The target is a TusA-related sulfurtransferase from Anaerobranca: MKEHFFNCGTETSLDLKRLRKQLKEMEVNDRIVIRLEGADAQQSEGIVEELERQGFDFQPHGGHEREYYYTAIKTR

The starting binder is a nanobody: QVQLQESGGGLVQPGGSLRLSCAASGFTRRLAAYGWFRQAPGKEREFVAASDRGGDSTNYADSVKGRFTISTDNAKNTVYLQMNSLNSGDTAVYYCAAGLLLFGNLDRPSLIAYWGQGTQVTVSS

The predicted pose of the binder on its target:
Amino acid sequence: MKEHFFNCGTETSLDLKRLRKQLKEMEVNDRIVIRLEGADAQQSEGIVEELERQGFDFQPHGGHEREYYYTAIKTR
Amino acid sequence: QVQLQESGGGLVQPGGSLRLSCAASGFTRRLAAYGWFRQAPGKEREFVAASDRGGDSTNYADSVKGRFTISTDNAKNTVYLQMNSLNSGDTAVYYCAAGLLLFGNLDRPSLIAYWGQGTQVTVSS
């Protein structure tokens, strides 16, 4: 089991391409924390779609000091 | 996609009560939070209430606190807004909202991924 970290900055399309590649190379039971800078609906939807497409279980986190992130584990 | 459909709006007298419902359909497992917003003619859309999907954390605008109650039914993918002690200042189109991140702030509509069509609430004698 490896733990991975990813930061989505302000370049949503580029960040999602990078995320897609990293998720594809992860092994089953690997974990990732995906932090969102300047969180918004477009960014969060893009992240969630990639997690769903690539077989991750995930949980949203946020609200405390406006930190927003997902934790996810690859299940398939 | 996720679709949100509001119901329960209508005409009510001052001091009356109304219950709004919002049913979510489609890819609903991605949803993390629900909210209600409202918009009166000529005004900006304003936050009314929000709840995480589990109902453990709720938030209200000061203008509705103590009168309105947000609640959820996860088995039905439905969020409700119980509105009591209505007055003319509550007249507006009410919008259901859903997000993919937890709502942590009352004035963050940029966190809203999906909006309903709106339902009219009119308070008049």
């Amino acid at each position: 089991m490896k733990e991975h970290f990813f930061n989505c900055g302000t370049e949503t399309s580029l960040d999602l391409k990078r995320l897609r590649k990293q998720l594809k190379e992860m092994e089953v039971n690997d974990r990732i924390v995906i932090r969102l800078e300047g969180a918004d609906a477009q960014q969060s939807e893009g992240i969630v779609e990639e997690l769903e497409r690539q077989g991750f279980d995930f949980q949203p986190h946020g609200g405390h000091e406006r930190e927003y992130y997902y934790t996810a584990i690859k299940t398939r | 996609q996720v679709q949100l459909q509001e119901s329960g709006g209508g005409l009510v007298q001052p001091g009356g009560s109304l219950r709004l419902s919002c049913a979510a359909s489609g890819f609903t497992r991605r949803l993390a939070a629900y909210g209600w917003f409202r918009q009166a003619p000529g005004k900006e859309r304003e936050f009314v209430a929000a709840s995480d999907r589990g109902g453990d954390s709720t938030n209200y605008a000061d203008s509705v606190k103590g009168r309105f109650t947000i609640s959820t039914d996860n088995a039905k993918n439905t969020v409700y807004l119980q509105m009591n002690s209505l007055n003319s200042g509550d007249t507006a189109v009410y919008y259901c909202a859903a997000g993919l991140l937890l709502f942590g702030n009352l004035d963050r509509p940029s966190l809203i991924a999906y909006w309903g069509q709106g339902t009219q609430v009119t308070v008049s004698s």

The site combines a target helix, carrying Ala41, Ser44, Glu45, Val48 and Glu52, with strand residues Pro60, His61, Tyr68 and Tyr70 and nearby loops. The nanobody covers it mainly with a leucine-rich CDR3, while CDR1 reaches the helix's glutamates. Numbering runs sequentially along each chain, without an antibody scheme, and all mutations are in the binder. Both the structures and the effects on binding are computed, and none has been checked by experiment.

I112T lowers predicted affinity relative to the starting design. Ile112, in CDR3, only grazes target Ala41, yet with threonine the nanobody has no reliable pose. So light a contact does not explain the loss.

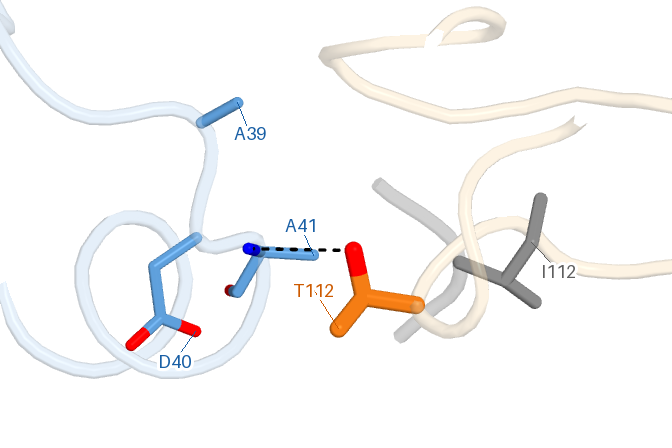
I112T near target Ala39, Asp40 and Ala41, with the old side chain in gray, the new one in orange and target residues in blue. In every panel, a dashed line is a polar contact in that particular model; a bond that most other predictions lack is treated as absent in the text.

L100N+L111K gives a poorer predicted binder. In CDR3, Leu100 rests against target Ser44, Glu45 and Val48, with a backbone hydrogen bond to Tyr70, while Leu111 covers target Ala39, Asp40 and Tyr68. The mutant cannot be placed with confidence. Burying polar groups where leucines sat is probably costly, though either mutation could be responsible.

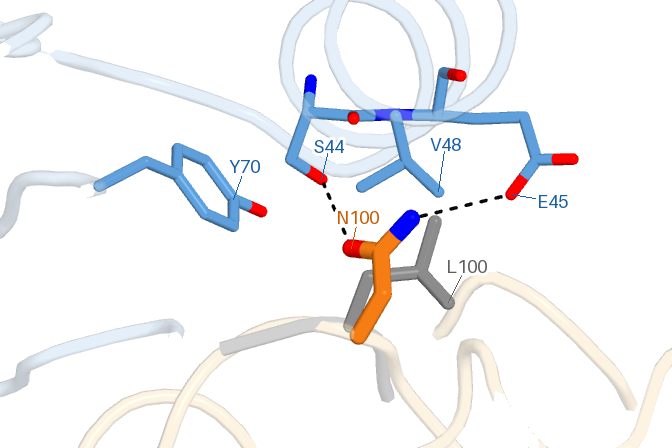
L100N beside target Ser44, Glu45, Val48 and Tyr70.

With L101E+Y114L, the modelled interaction gets much weaker. Leu101 nestles among target Ser44, Tyr68 and Tyr70, and Tyr114, further along CDR3, hydrogen-bonds to target Glu45. No dependable pose emerges. A carboxylate likely suits that aromatic patch poorly, and leucine cannot make tyrosine's side-chain hydrogen bond, but the effects are not separated.

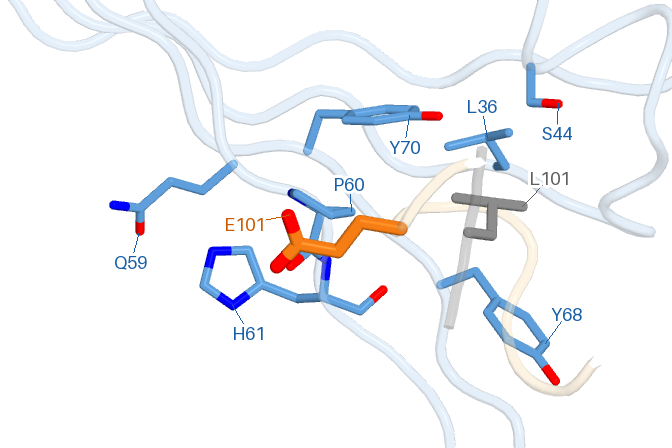
L101E overlaid on the earlier pose, among target residues including Leu36, Ser44, Tyr68 and Tyr70.

Predicted binding is reduced by R30Y+L111I. Arg30, in CDR1, forms salt bridges with target Glu45 and Glu52, which a neutral tyrosine cannot keep. Isoleucine changes the shape presented to target Ala39, Asp40 and Tyr68. Either change may matter, and the new pose is uncertain.

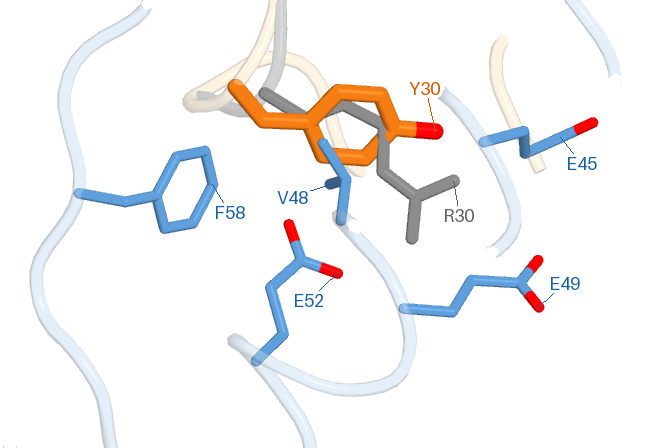
R30Y overlaid on the earlier pose, with target Glu45, Val48, Glu49, Glu52 and Phe58.

L100V has lower predicted affinity. Valine is still hydrophobic but is shorter and branches nearer the backbone, so it may not reach across target Ser44, Glu45 and Val48 as leucine does. There is no trustworthy pose to confirm this.

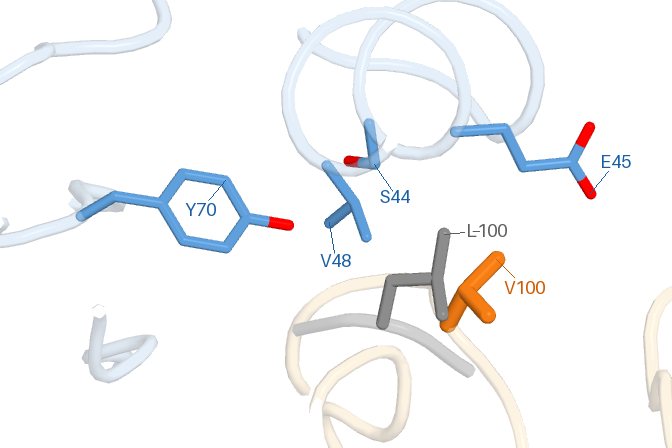
L100V with target Ser44, Glu45, Val48 and Tyr70.

Y114V weakens the modelled interaction. Tyr114 both lies against target Glu45 and hydrogen-bonds to it. Valine lacks the ring and the hydroxyl, and the nanobody's placement becomes unclear.

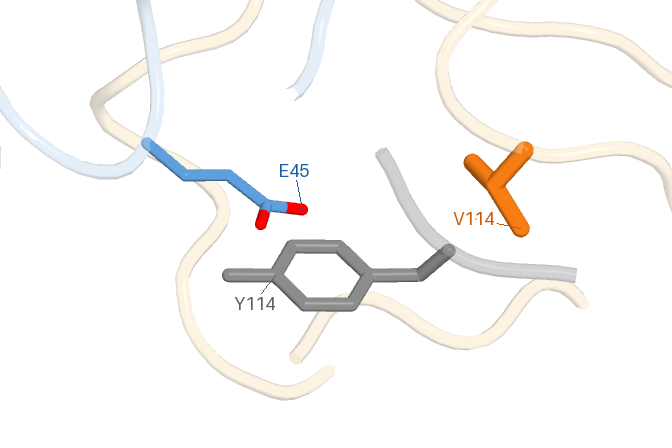
Y114V next to target Glu45.

A113V raises predicted affinity. Ala113, in CDR3, only brushes target Ala41, whereas valine settles against both Ala41 and Glu45, plausibly filling spare room beside the helix. Binder Leu101 also gains contact with target Leu36, and binder Leu102 with target Pro60. The gain comes even though target Glu45 loses its salt bridge to Arg30 and its hydrogen bond to Tyr114. This becomes the best design so far, and Val113 is carried forward.

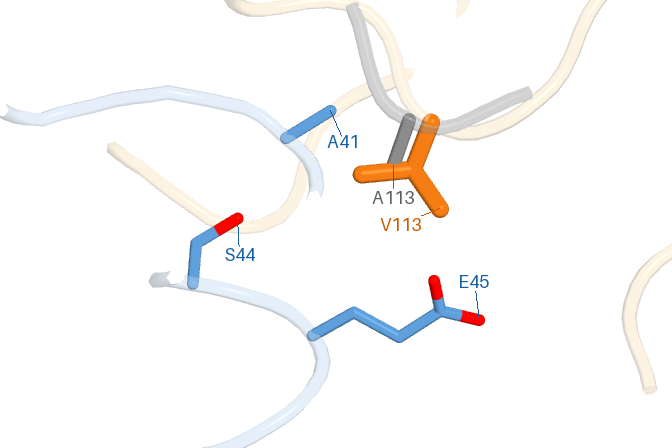
A113V beside target Ala41, Ser44 and Glu45.

Adding R108P+I112Y to that design makes a poorer predicted binder. Arg108, in CDR3, lies against target Arg66, so proline removes a like-charge pairing but also gives up the contact. Tyr112 touches target Ala41 as lightly as isoleucine did, and binder Leu101 loses target Leu36. Any relief from repulsion is apparently outweighed.

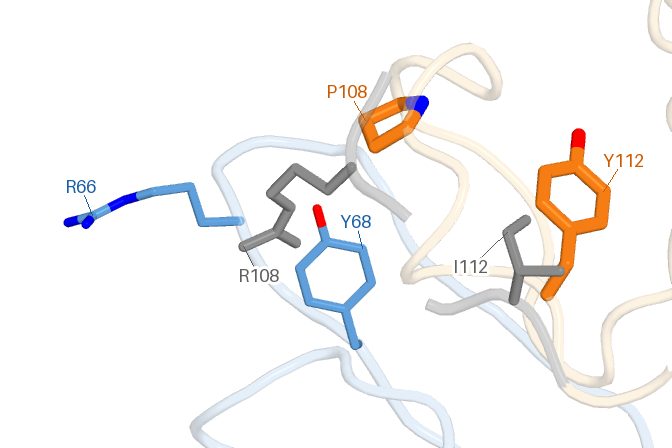
R108P+I112Y, shown with target Arg66 and Tyr68.

S110R sharply reduces predicted binding. Ser110, in CDR3, makes a backbone-to-backbone hydrogen bond with target Ala41, and the arginine design finds no convincing pose. That bond does not require a serine side chain, so the contacts leave the drop unexplained.

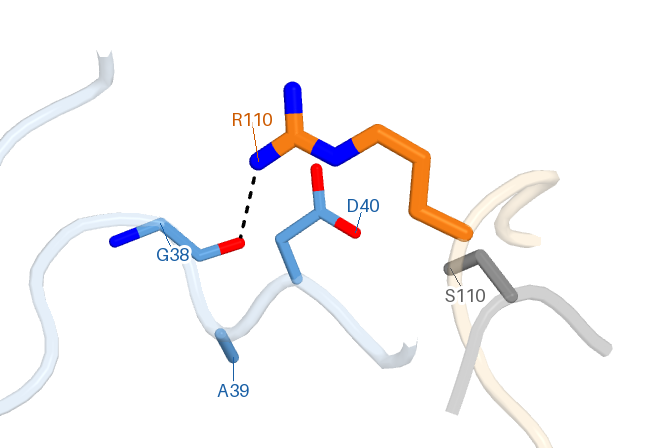
S110R near target Gly38, Ala39 and Asp40.

Predicted affinity is far lower with Y114F. In the best design so far, Tyr114 only skims target Glu45, yet removing its hydroxyl leaves the pose unresolved. The tyrosine seems to matter in a way its target contacts do not reveal.

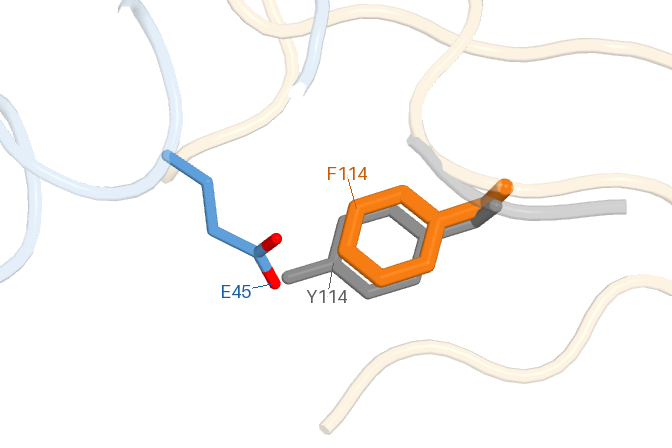
Y114F alongside target Glu45.

With F27R+L102P, the modelled interaction gets stronger. Phe27, in CDR1, has no lasting target contact, while arginine there forms a salt bridge with target Glu52. In CDR3, Pro102 keeps leucine's contacts with target Pro60 and His61 and adds Gly62. Binder Arg30 gains a salt bridge to target Glu49, although binder Leu101 loses target Leu36. Extra positive charge should suit the acidic helix, and proline may steady the loop, but neither is tested alone. Both mutations join Val113 in the best design so far.

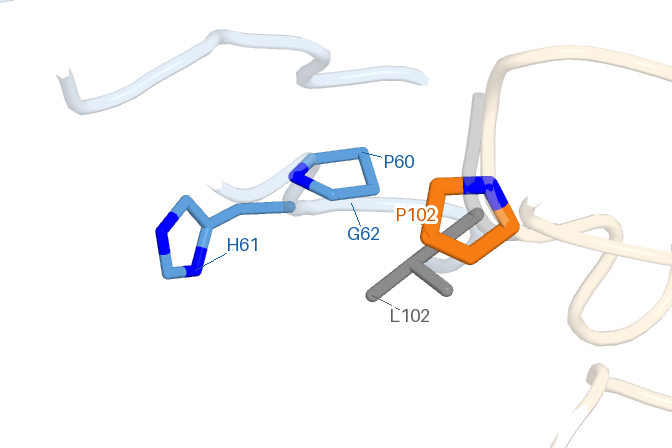
L102P with target Pro60, His61 and Gly62.

S110N+I112Y lowers predicted affinity from that new level. Asn110 keeps the backbone bond to target Ala41, and Tyr112, like isoleucine, hardly meets that residue. The larger side chains add no contact, while binder Pro102 loses target Gly62, which may contribute to the decline.

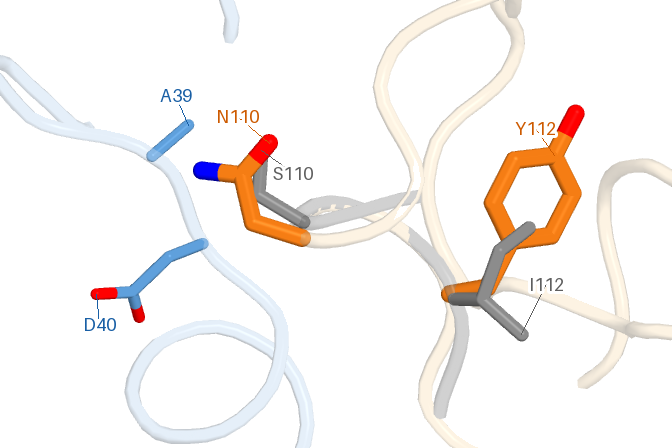
S110N+I112Y near target Ala39 and Asp40.

R108P+S110R yields a better predicted binder. Arg110 retains the backbone bond to target Ala41 and adds a hydrogen bond to the backbone of target Ala39. Arg108 by now only grazes target Tyr68, so little is lost when proline makes no stable contact. Both mutations appeared earlier in poorer designs, which shows how much context matters. Perhaps proline shapes the loop for Arg110, or removing one arginine makes room for another's charge, but Arg27 and Pro102 have also arrived since then. The pair is kept in the best design so far.

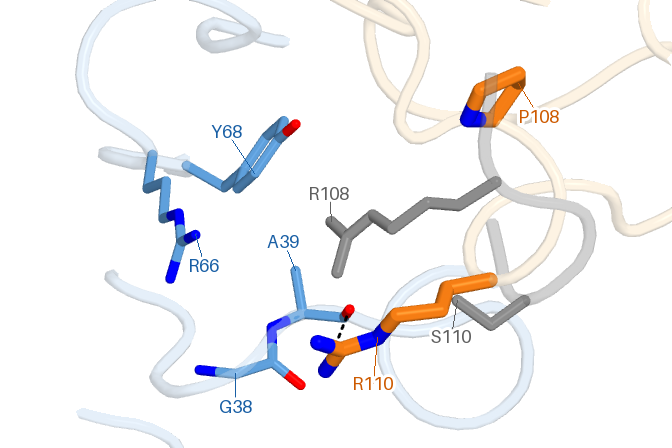
R108P+S110R with target Gly38, Ala39, Arg66 and Tyr68.

Predicted binding is greatly reduced by L101F+V113A. Phe101 keeps leucine's partners and also reaches target Leu36, Pro60 and Tyr69, while Ala113 gives up valine's fit against target Ala41 and Glu45. Binder Arg30 and Tyr114 recover their bonds to target Glu45, but binder Leu100 loses target Val48. Undoing the helpful A113V probably costs something, and the bulky ring may displace the loop. A wider spread of contacts need not mean a better fit.

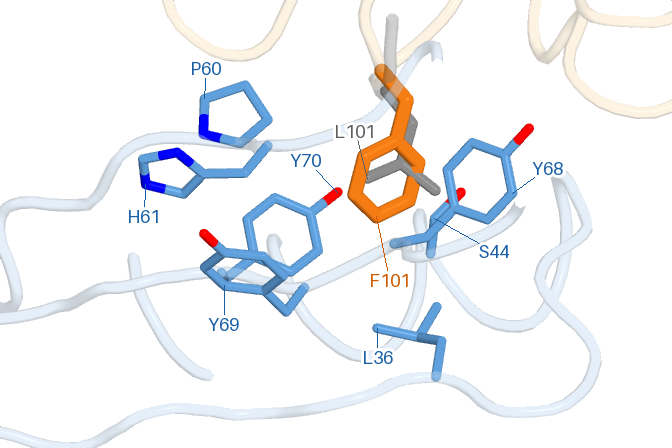
L101F among target residues including Leu36, Pro60, Tyr68, Tyr69 and Tyr70.

F103L+N105G leaves predicted binding essentially unchanged. In CDR3, Phe103 lightly touches target Gly63 and Tyr68, and Asn105 brushes target Gly63. Neither replacement holds a steady contact, suggesting that these fringe contacts contribute little. The mutations are not kept.

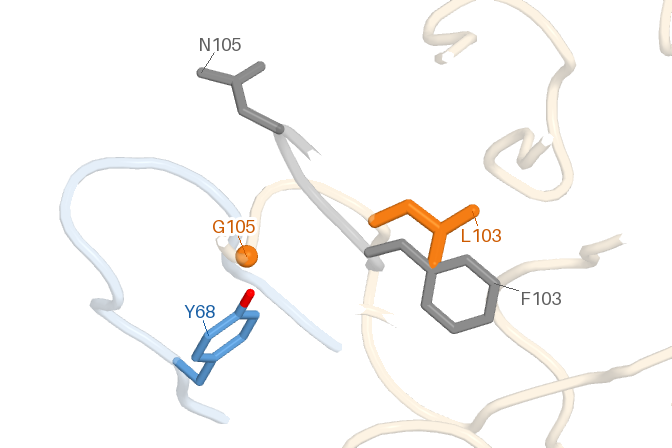
F103L+N105G near target Tyr68.

L101T makes the modelled interaction weaker. Leucine spans target Ser44, Tyr68 and Tyr70, whereas threonine reaches only Tyr70. The smaller, more polar side chain probably leaves this aromatic patch underfilled.

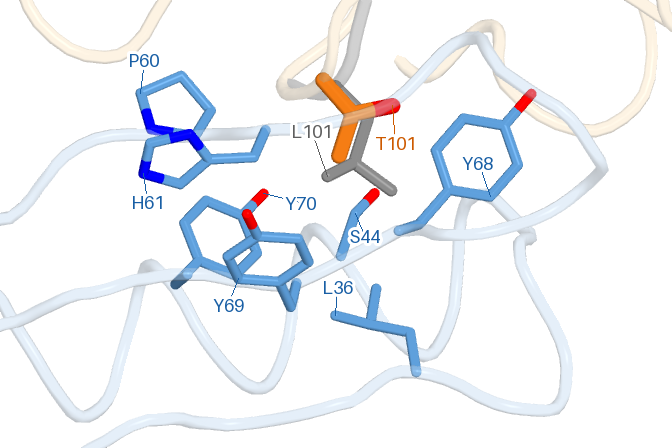
L101T among target residues including Ser44, Tyr68 and Tyr70.

The best design overall, a far better predicted binder than the start, carries F27R+L102P+R108P+S110R+A113V: QVQLQESGGGLVQPGGSLRLSCAASGRTRRLAAYGWFRQAPGKEREFVAASDRGGDSTNYADSVKGRFTISTDNAKNTVYLQMNSLNSGDTAVYYCAAGLLPFGNLDPPRLIVYWGQGTQVTVSS

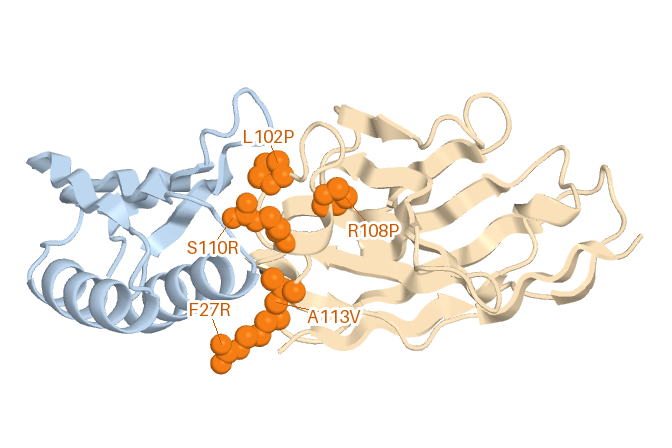
The final complex, with the target in pale blue, the binder in pale orange and side chains that differ from the start as orange spheres.

For this target, the predictions favor a CDR3 with closely fitted aliphatic side chains: Leu100 and Val113 against the helix, Leu101 against target Tyr68 and Tyr70, and Leu111 over target Ala39, Asp40 and Tyr68. In CDR1 they favor positive charge, with Arg27 and Arg30 both ending up paired with target Glu49 and Glu52. Pro102 fits against target Pro60, His61 and Gly62, and Arg110 hydrogen-bonds to the target backbone at Ala39 and Ala41. Arg27 and Pro102 are supported only as a pair, and Arg110 only alongside Pro108 in that background.

The predictions argue against shortening Leu100, putting polar or charged residues in the leucine core, and enlarging position 101 while shrinking 113. They also favor keeping Ile112 and Tyr114, since every design that replaces either fares worse, even where their contact with the target is slight.